Researcher: The binder covers a patch of loops and helices on a nuclease domain-containing protein from Rhodobacterales. It is a 112-residue nanobody, and numbering runs sequentially along each chain, not by an antibody scheme.

Target: MSYYNPHLMTKVVSSHIMKAANGKPCTLRIASFYPGHTCSSDDTTVGCHLSAGGKGTSTKETVLAVSFGCKACHDILDGRDWKRTEYIKEKYPMAFMERVLSSLIETQAMLVDDGLIVVPGAKILRSY

Starting binder: EVQLVESGGGLVQAGGSLRLSCVASGIRSGFDVAAWYRQPPGNERDWVATILFSDTTYADSVKGRFTVSRDNAKNTLYLQMNSLEPEDTATYYCWDNYEQIWGQGTLVTVSS

The predicted pose of the binder on its target:
């Protein structure tokens, strides 16, 4: 499954953005869509590339399509936890996609807070 | 800060009923994805029931006896427990997926 067409967009590659996930709260929060399962601890959080289709040998995925995922959620997103992935995608496909979209937005907000995404001329308004 | 506070636990005779409540305080959209867990004395925490949007799912040991529900206007998650057995004795915890938080627990003791 592809969330976007990588041949129609600018790619952004950044190890700083991928490392920004360390210690952050999981933004995916999809593990609990499987009854009795929950997110892993924050120390397992990593940058998770959202799928664009098959891996190219010379192509790095863009950090514009990254969510912060704990181990449990990352394994489900990537299909390594195939039982839970299959269950969630079969029973709650729309909620799964909505949660992934929300995760992308929330992750971008955290990257703005960290100064890793900058919108020139923008005013940053915090709710706290 | 969002907090979850369980109540409604207590001592009950086998065959009896209790309704547990879990009230969320703070800024919240409700219990779209939430669960009840229980920890029997000296044992690990076990999953009891999940509410997941419009669906409910139960552990085999409680199916037909327990019902999870919510009242979004009151920001409250419920667990109706019927036909209680001594094996249901545990501290019951609510859990919310959005905030990734647990309540402090409420003790249920079922005597024979």

How do they meet?

Modeller: In CDR1, Val33 rests on target Ser32 and Phe33. In CDR2, Leu52, Phe53, Asp55 and Thr57 cover target Phe33, Pro35, Tyr92 and Ala95, while framework Trp47 lies on target Pro35 and Gly36. CDR3 meets target Arg29, Ser32, Thr38 and Cys39. However plausible, all these structures and binding effects are computed, not measured.

Researcher: Taking the best design so far as the parent sequence, what does N97D/Q100R in CDR3 do to complex formation?

Modeller: It is predicted to be disfavoured. Asp97 forms a salt bridge with target Arg29 but loses the asparagine's hydrogen bond to that residue's backbone. Arg100 leaves target Cys39 for the Ser40 backbone and Asp42. This candidate alone cannot show which mutation is responsible.

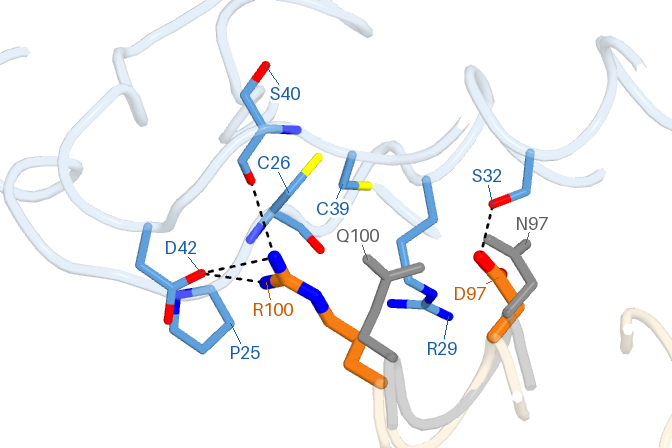
N97D/Q100R near target Arg29, Ser32 and Asp42, with old side chains gray, new ones orange and target residues blue. Each close-up shows one of several predicted models, with close polar atoms joined by dashes; the description keeps to bonds found in a majority of the models.

Researcher: Does Q100R alone help or hurt?

Modeller: Neither, by prediction, so the parent sequence stays. Gln100 lies against target Arg29 and Cys39; arginine adds Pro25, Cys26 and a salt bridge to Asp42, without evident benefit. That suggests the previous loss involves N97D.

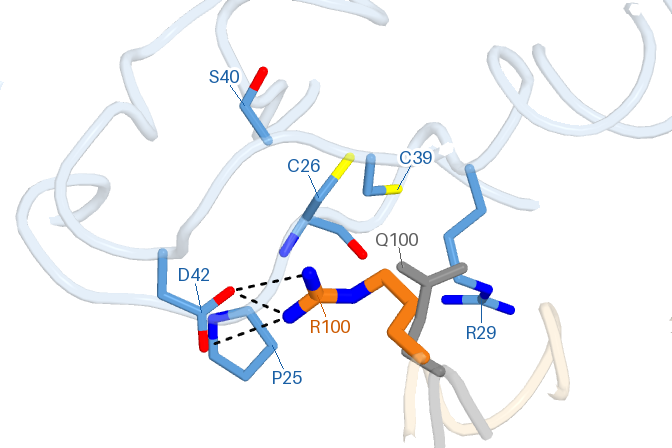
Q100R beside target Pro25, Arg29, Cys39 and Asp42.

Researcher: Can T57D/Q100A be regarded as beneficial for engaging the target?

Modeller: No, it is predicted to be inconsequential and is not kept. Asp57 rests on target Pro35 as threonine does, and Ala100 keeps target Arg29 but loses Cys39. Unless the mutations offset each other, neither original side chain seems essential.

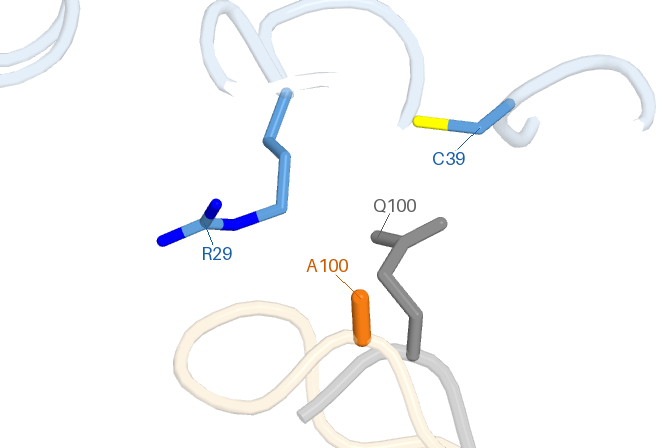
Q100A with target Arg29 and Cys39.

Researcher: Is L52F in CDR2 a gain, a loss or neutral for binding?

Modeller: A large predicted loss. Leu52 sits against the rings of target Phe33 and Tyr92. The candidate has no reliably modelled placement, so I can only infer that a bulky, rigid ring does not fit there.

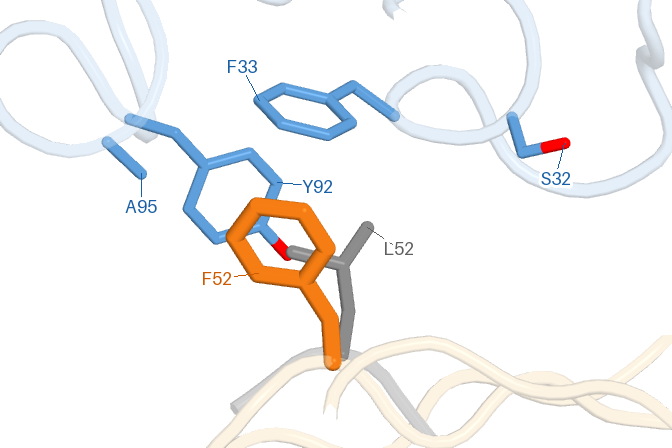
L52F with target Phe33 and Tyr92.

Researcher: Does D55Y bind more tightly or more loosely than the parent sequence?

Modeller: More loosely, by prediction. Asp55 in CDR2 hydrogen-bonds to target Tyr92, whereas tyrosine leans on Tyr92 and Ala95. The binder shifts, gaining a salt bridge from its Asp32 to target Arg29 but losing contacts made by its Val33, Phe53 and Thr57. The ring seems a poor substitute for a short polar group.

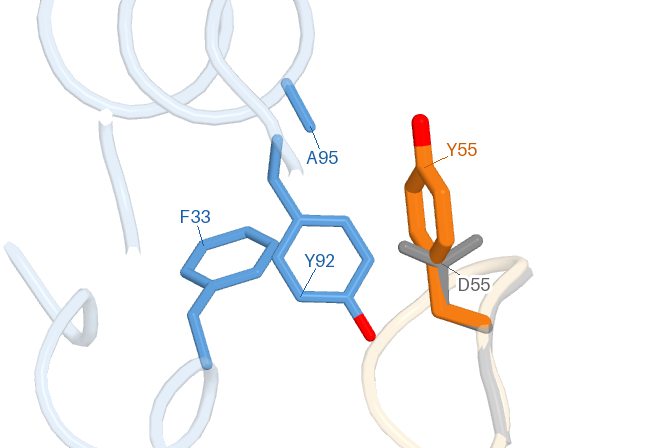
D55Y with target Phe33, Tyr92 and Ala95, the old binder laid onto the new pose.

Researcher: Is V33T in CDR1 bad news for binding?

Modeller: Yes, binding is expected to weaken. Val33 touches target Ser32 and Phe33, and the candidate's placement is too uncertain to describe. Threonine has nearly valine's shape, so the likely cost is a hydroxyl where a methyl suits the aromatic neighbour.

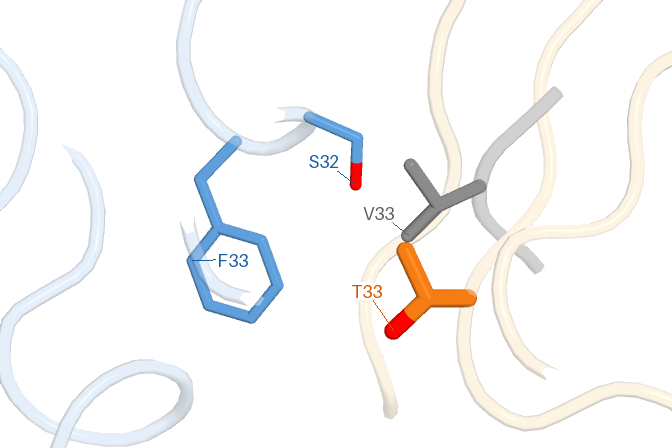
V33T beside target Ser32 and Phe33.

Researcher: How does Q100W affect complex formation?

Modeller: It is predicted to be disfavoured. Tryptophan keeps glutamine's contacts with target Arg29 and Cys39 and adds Pro25 and Asp42, so lost contacts do not explain it. A large ring may be ill suited to this charged patch.

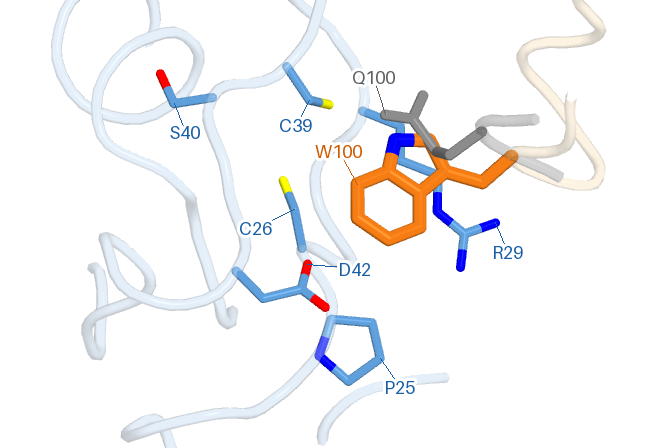
Q100W among target Pro25, Arg29, Cys39 and Asp42.

Researcher: Does Y98S in CDR3 help or hurt?

Modeller: It helps predicted binding and joins the parent sequence. Tyr98 hydrogen-bonds to target Arg29 through its backbone, not its ring. Ser98 only grazes that arginine, but neighbouring Asn97 gains a hydrogen bond to it through its own backbone. Shedding the ring may let the loop settle better.

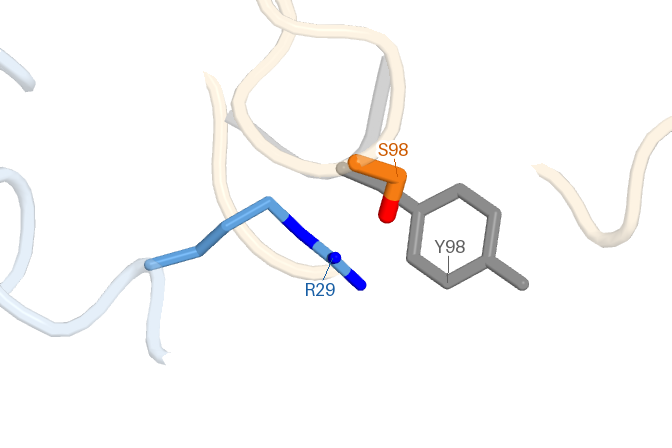
Y98S next to target Arg29.

Researcher: With Ser98 in place, is N97D beneficial?

Modeller: No, it is computed to make little difference, so Asn97 stays. Aspartate keeps the bond to target Ser32 and exchanges the hydrogen bonds with Arg29 for a salt bridge. Binder Trp95 also loses a hydrogen bond to target Ser32. The gains and losses may roughly cancel.

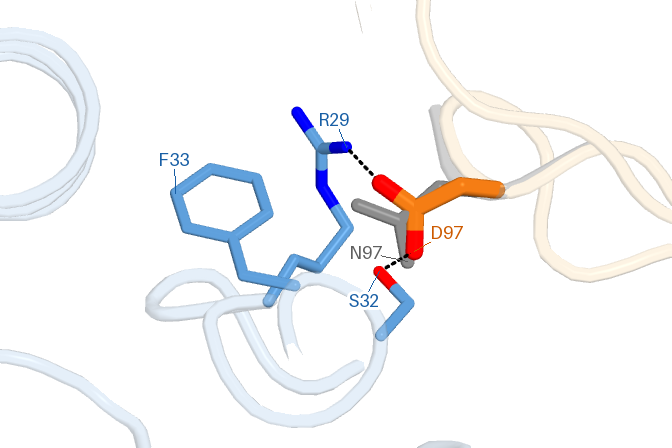
N97D with target Arg29, Ser32 and Phe33.

Researcher: How would you label T57S: gain, loss or neutral?

Modeller: Neutral in the prediction, and it is not carried forward. In this parent sequence, Thr57 only brushes target Pro35, Tyr87, Lys91 and Tyr92. Serine settles on Pro35, while the backbone of binder Asn97 loses its bond to target Arg29. Threonine's methyl appears dispensable.

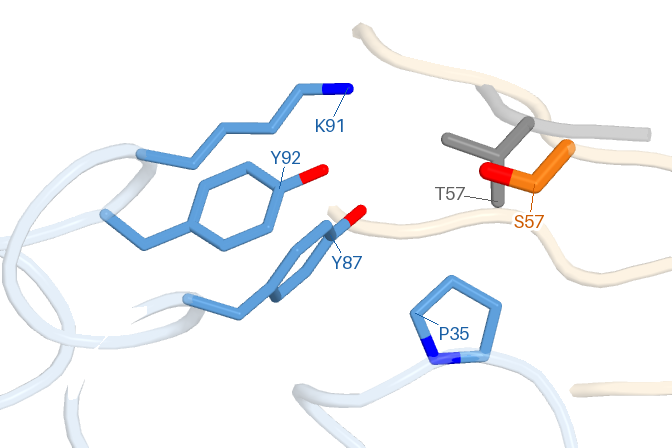
T57S with target Pro35, Tyr87, Lys91 and Tyr92.

Researcher: Does L52V make binding tighter or looser?

Modeller: Tighter, as modelled, and Val52 enters the parent sequence. It touches target Phe33 and Tyr92 just as leucine does, so the contacts do not explain the gain. Perhaps a shorter, less flexible hydrophobic side chain fits those rings more easily.

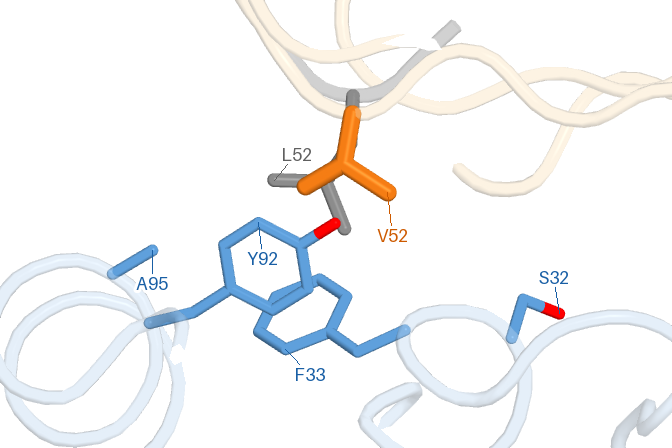
L52V with target Phe33 and Tyr92.

Researcher: Is V52W bad news for binding?

Modeller: Yes, predicted binding is far weaker. Valine nestles against target Phe33 and Tyr92, but with tryptophan no trustworthy arrangement emerges. Alongside phenylalanine and leucine, this suggests a site with little room.

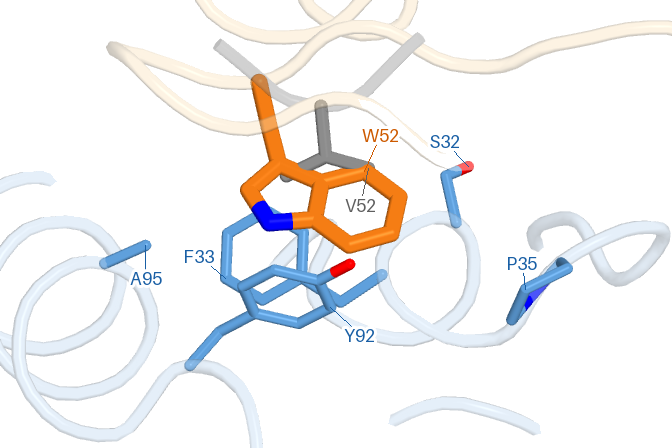
V52W with target Phe33, Pro35 and Tyr92.

Researcher: What does T57V/Q100R do to complex formation?

Modeller: It is predicted to be favoured, and both mutations are kept. Val57 stays on target Pro35, with a methyl replacing the hydroxyl, which may suit that nonpolar ring. Arg100 retains target Arg29 and Cys39, adding Pro25 and a salt bridge to Asp42, and framework Trp102 now reaches target Thr38. Q100R is neutral in the starting binder, but neither mutation appears alone in this parent sequence, so credit belongs to the pair.

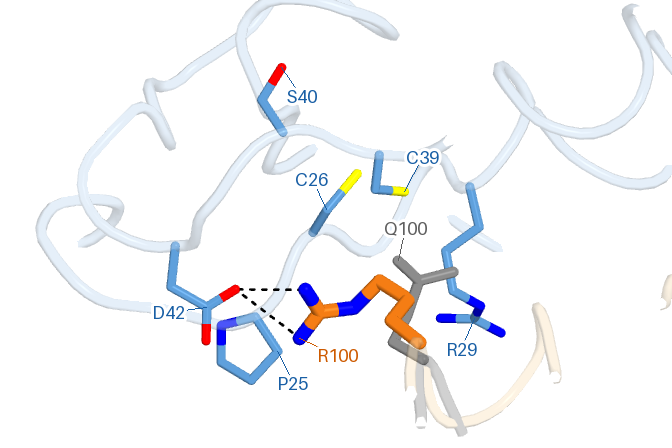
Q100R with target Pro25, Arg29, Cys39 and Asp42.

Researcher: Does N97W help or hurt?

Modeller: It hurts predicted binding greatly. Tryptophan keeps the hydrogen bonds with target Arg29 and spreads onto Phe33 and Arg99, but gives up asparagine's hold on target Ser32. Binder Val33 also loses that serine, and framework Tyr37 loses target Gly36. The bulk probably disturbs a close polar fit.

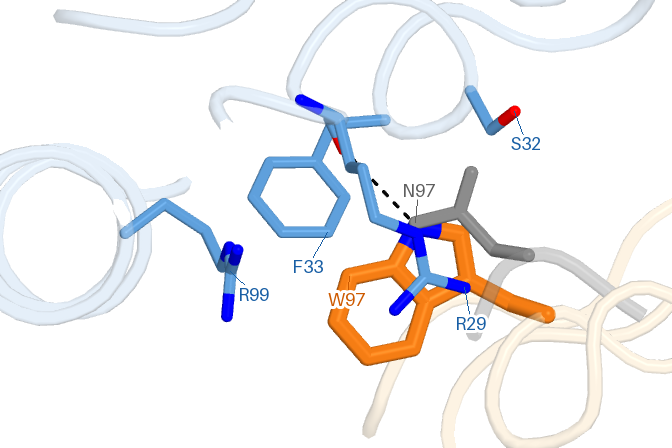
N97W with target Arg29, Ser32, Phe33 and Arg99.

Researcher: Can S98K/R100A be considered beneficial?

Modeller: No, it is predicted to be detrimental. Lys98 bonds to target Arg29 through its backbone, as Ser98 now does. Ala100 loses target Pro25, Cys39 and the Asp42 salt bridge, and binder Asp55 loses a salt bridge to target Lys91. Removing arginine or placing lysine near a positive residue could each cost something, but the two are not separated here.

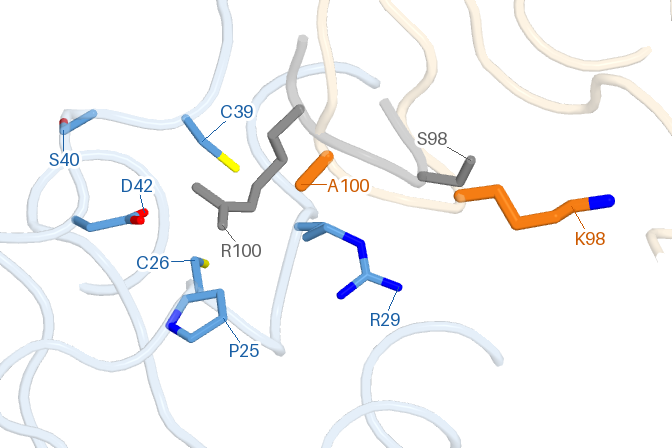
S98K/R100A with target Pro25, Arg29, Cys39 and Asp42.

Researcher: Is V33P a gain, a loss or neutral?

Modeller: A large computed loss. Proline keeps target Phe33 but touches Arg29 in place of Ser32. The binder moves, and despite new contacts from its Asp32, its Trp47 leaves target Gly36 and its Asp55 loses the bonds to target Lys91 and Tyr92. Proline's constrained backbone may reshape CDR1.

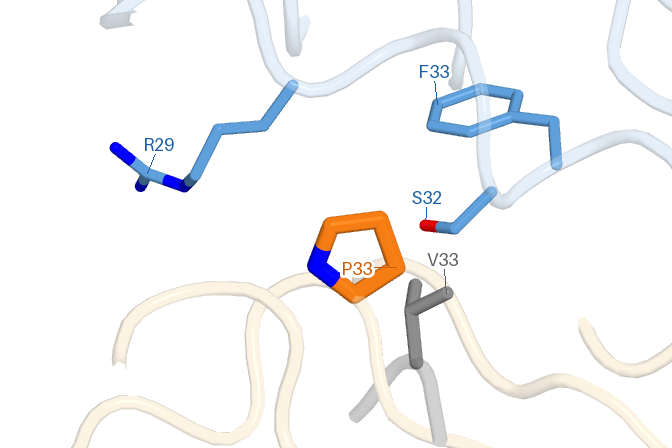
V33P with target Arg29, Ser32 and Phe33.

Researcher: In the present parent sequence, does N97D tighten or loosen binding?

Modeller: It is expected to loosen it. Aspartate forms salt bridges with target Arg29 and Arg99, yet its side chain cannot donate a hydrogen bond to the Arg29 backbone. Binder Tyr37, Trp95 and Arg100 also lose contacts. N97D is neutral alongside Gln100 and unfavourable in both candidates with Arg100, so its cost may depend on its neighbours.

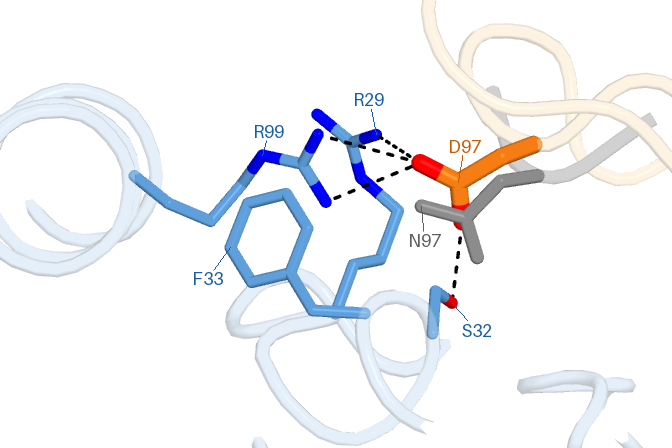
N97D with target Arg29, Ser32 and Arg99.

Researcher: Which design is best overall?

Modeller: The one carrying L52V/T57V/Y98S/Q100R. It is predicted to bind far better than the starting binder, with a confidently modelled interface.

Its sequence: EVQLVESGGGLVQAGGSLRLSCVASGIRSGFDVAAWYRQPPGNERDWVATIVFSDTVYADSVKGRFTVSRDNAKNTLYLQMNSLEPEDTATYYCWDNSERIWGQGTLVTVSS

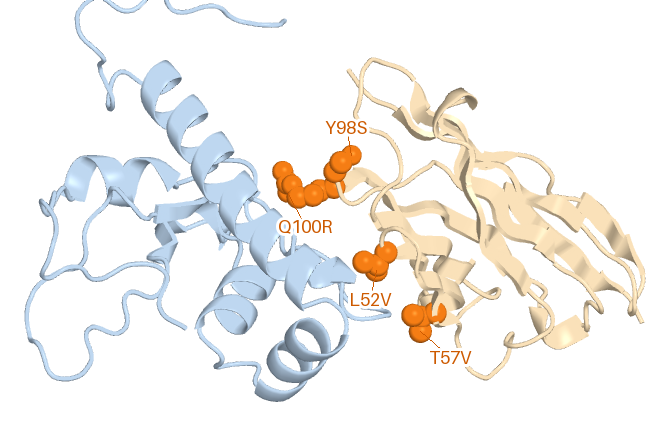
The whole final complex, with the target pale blue, the binder pale orange and side chains that differ from the start as orange spheres.

Researcher: What does this target want from a binder?

Modeller: The predictions favour compact nonpolar side chains over target Phe33, Pro35 and Tyr92, with valine at binder positions 33, 52 and 57, although 57 is tolerant. They favour Asp55 facing target Lys91 and Tyr92. Binder Tyr37, Trp47, Trp95 and Trp102 cover the target loop from Pro35 to Thr38, though no mutation tests them.

In CDR3, they favour Asn97 for hydrogen bonds to target Arg29 and Ser32, a small serine at 98 and, together with Val57, Arg100 reaching target Asp42. They disfavour aromatic replacements at binder positions 52, 55, 97 and 100, threonine or proline at 33, and aspartate at 97 alongside Arg100. On this surface, a close fit with intact hydrogen bonds appears to matter more than added bulk or extra salt bridges.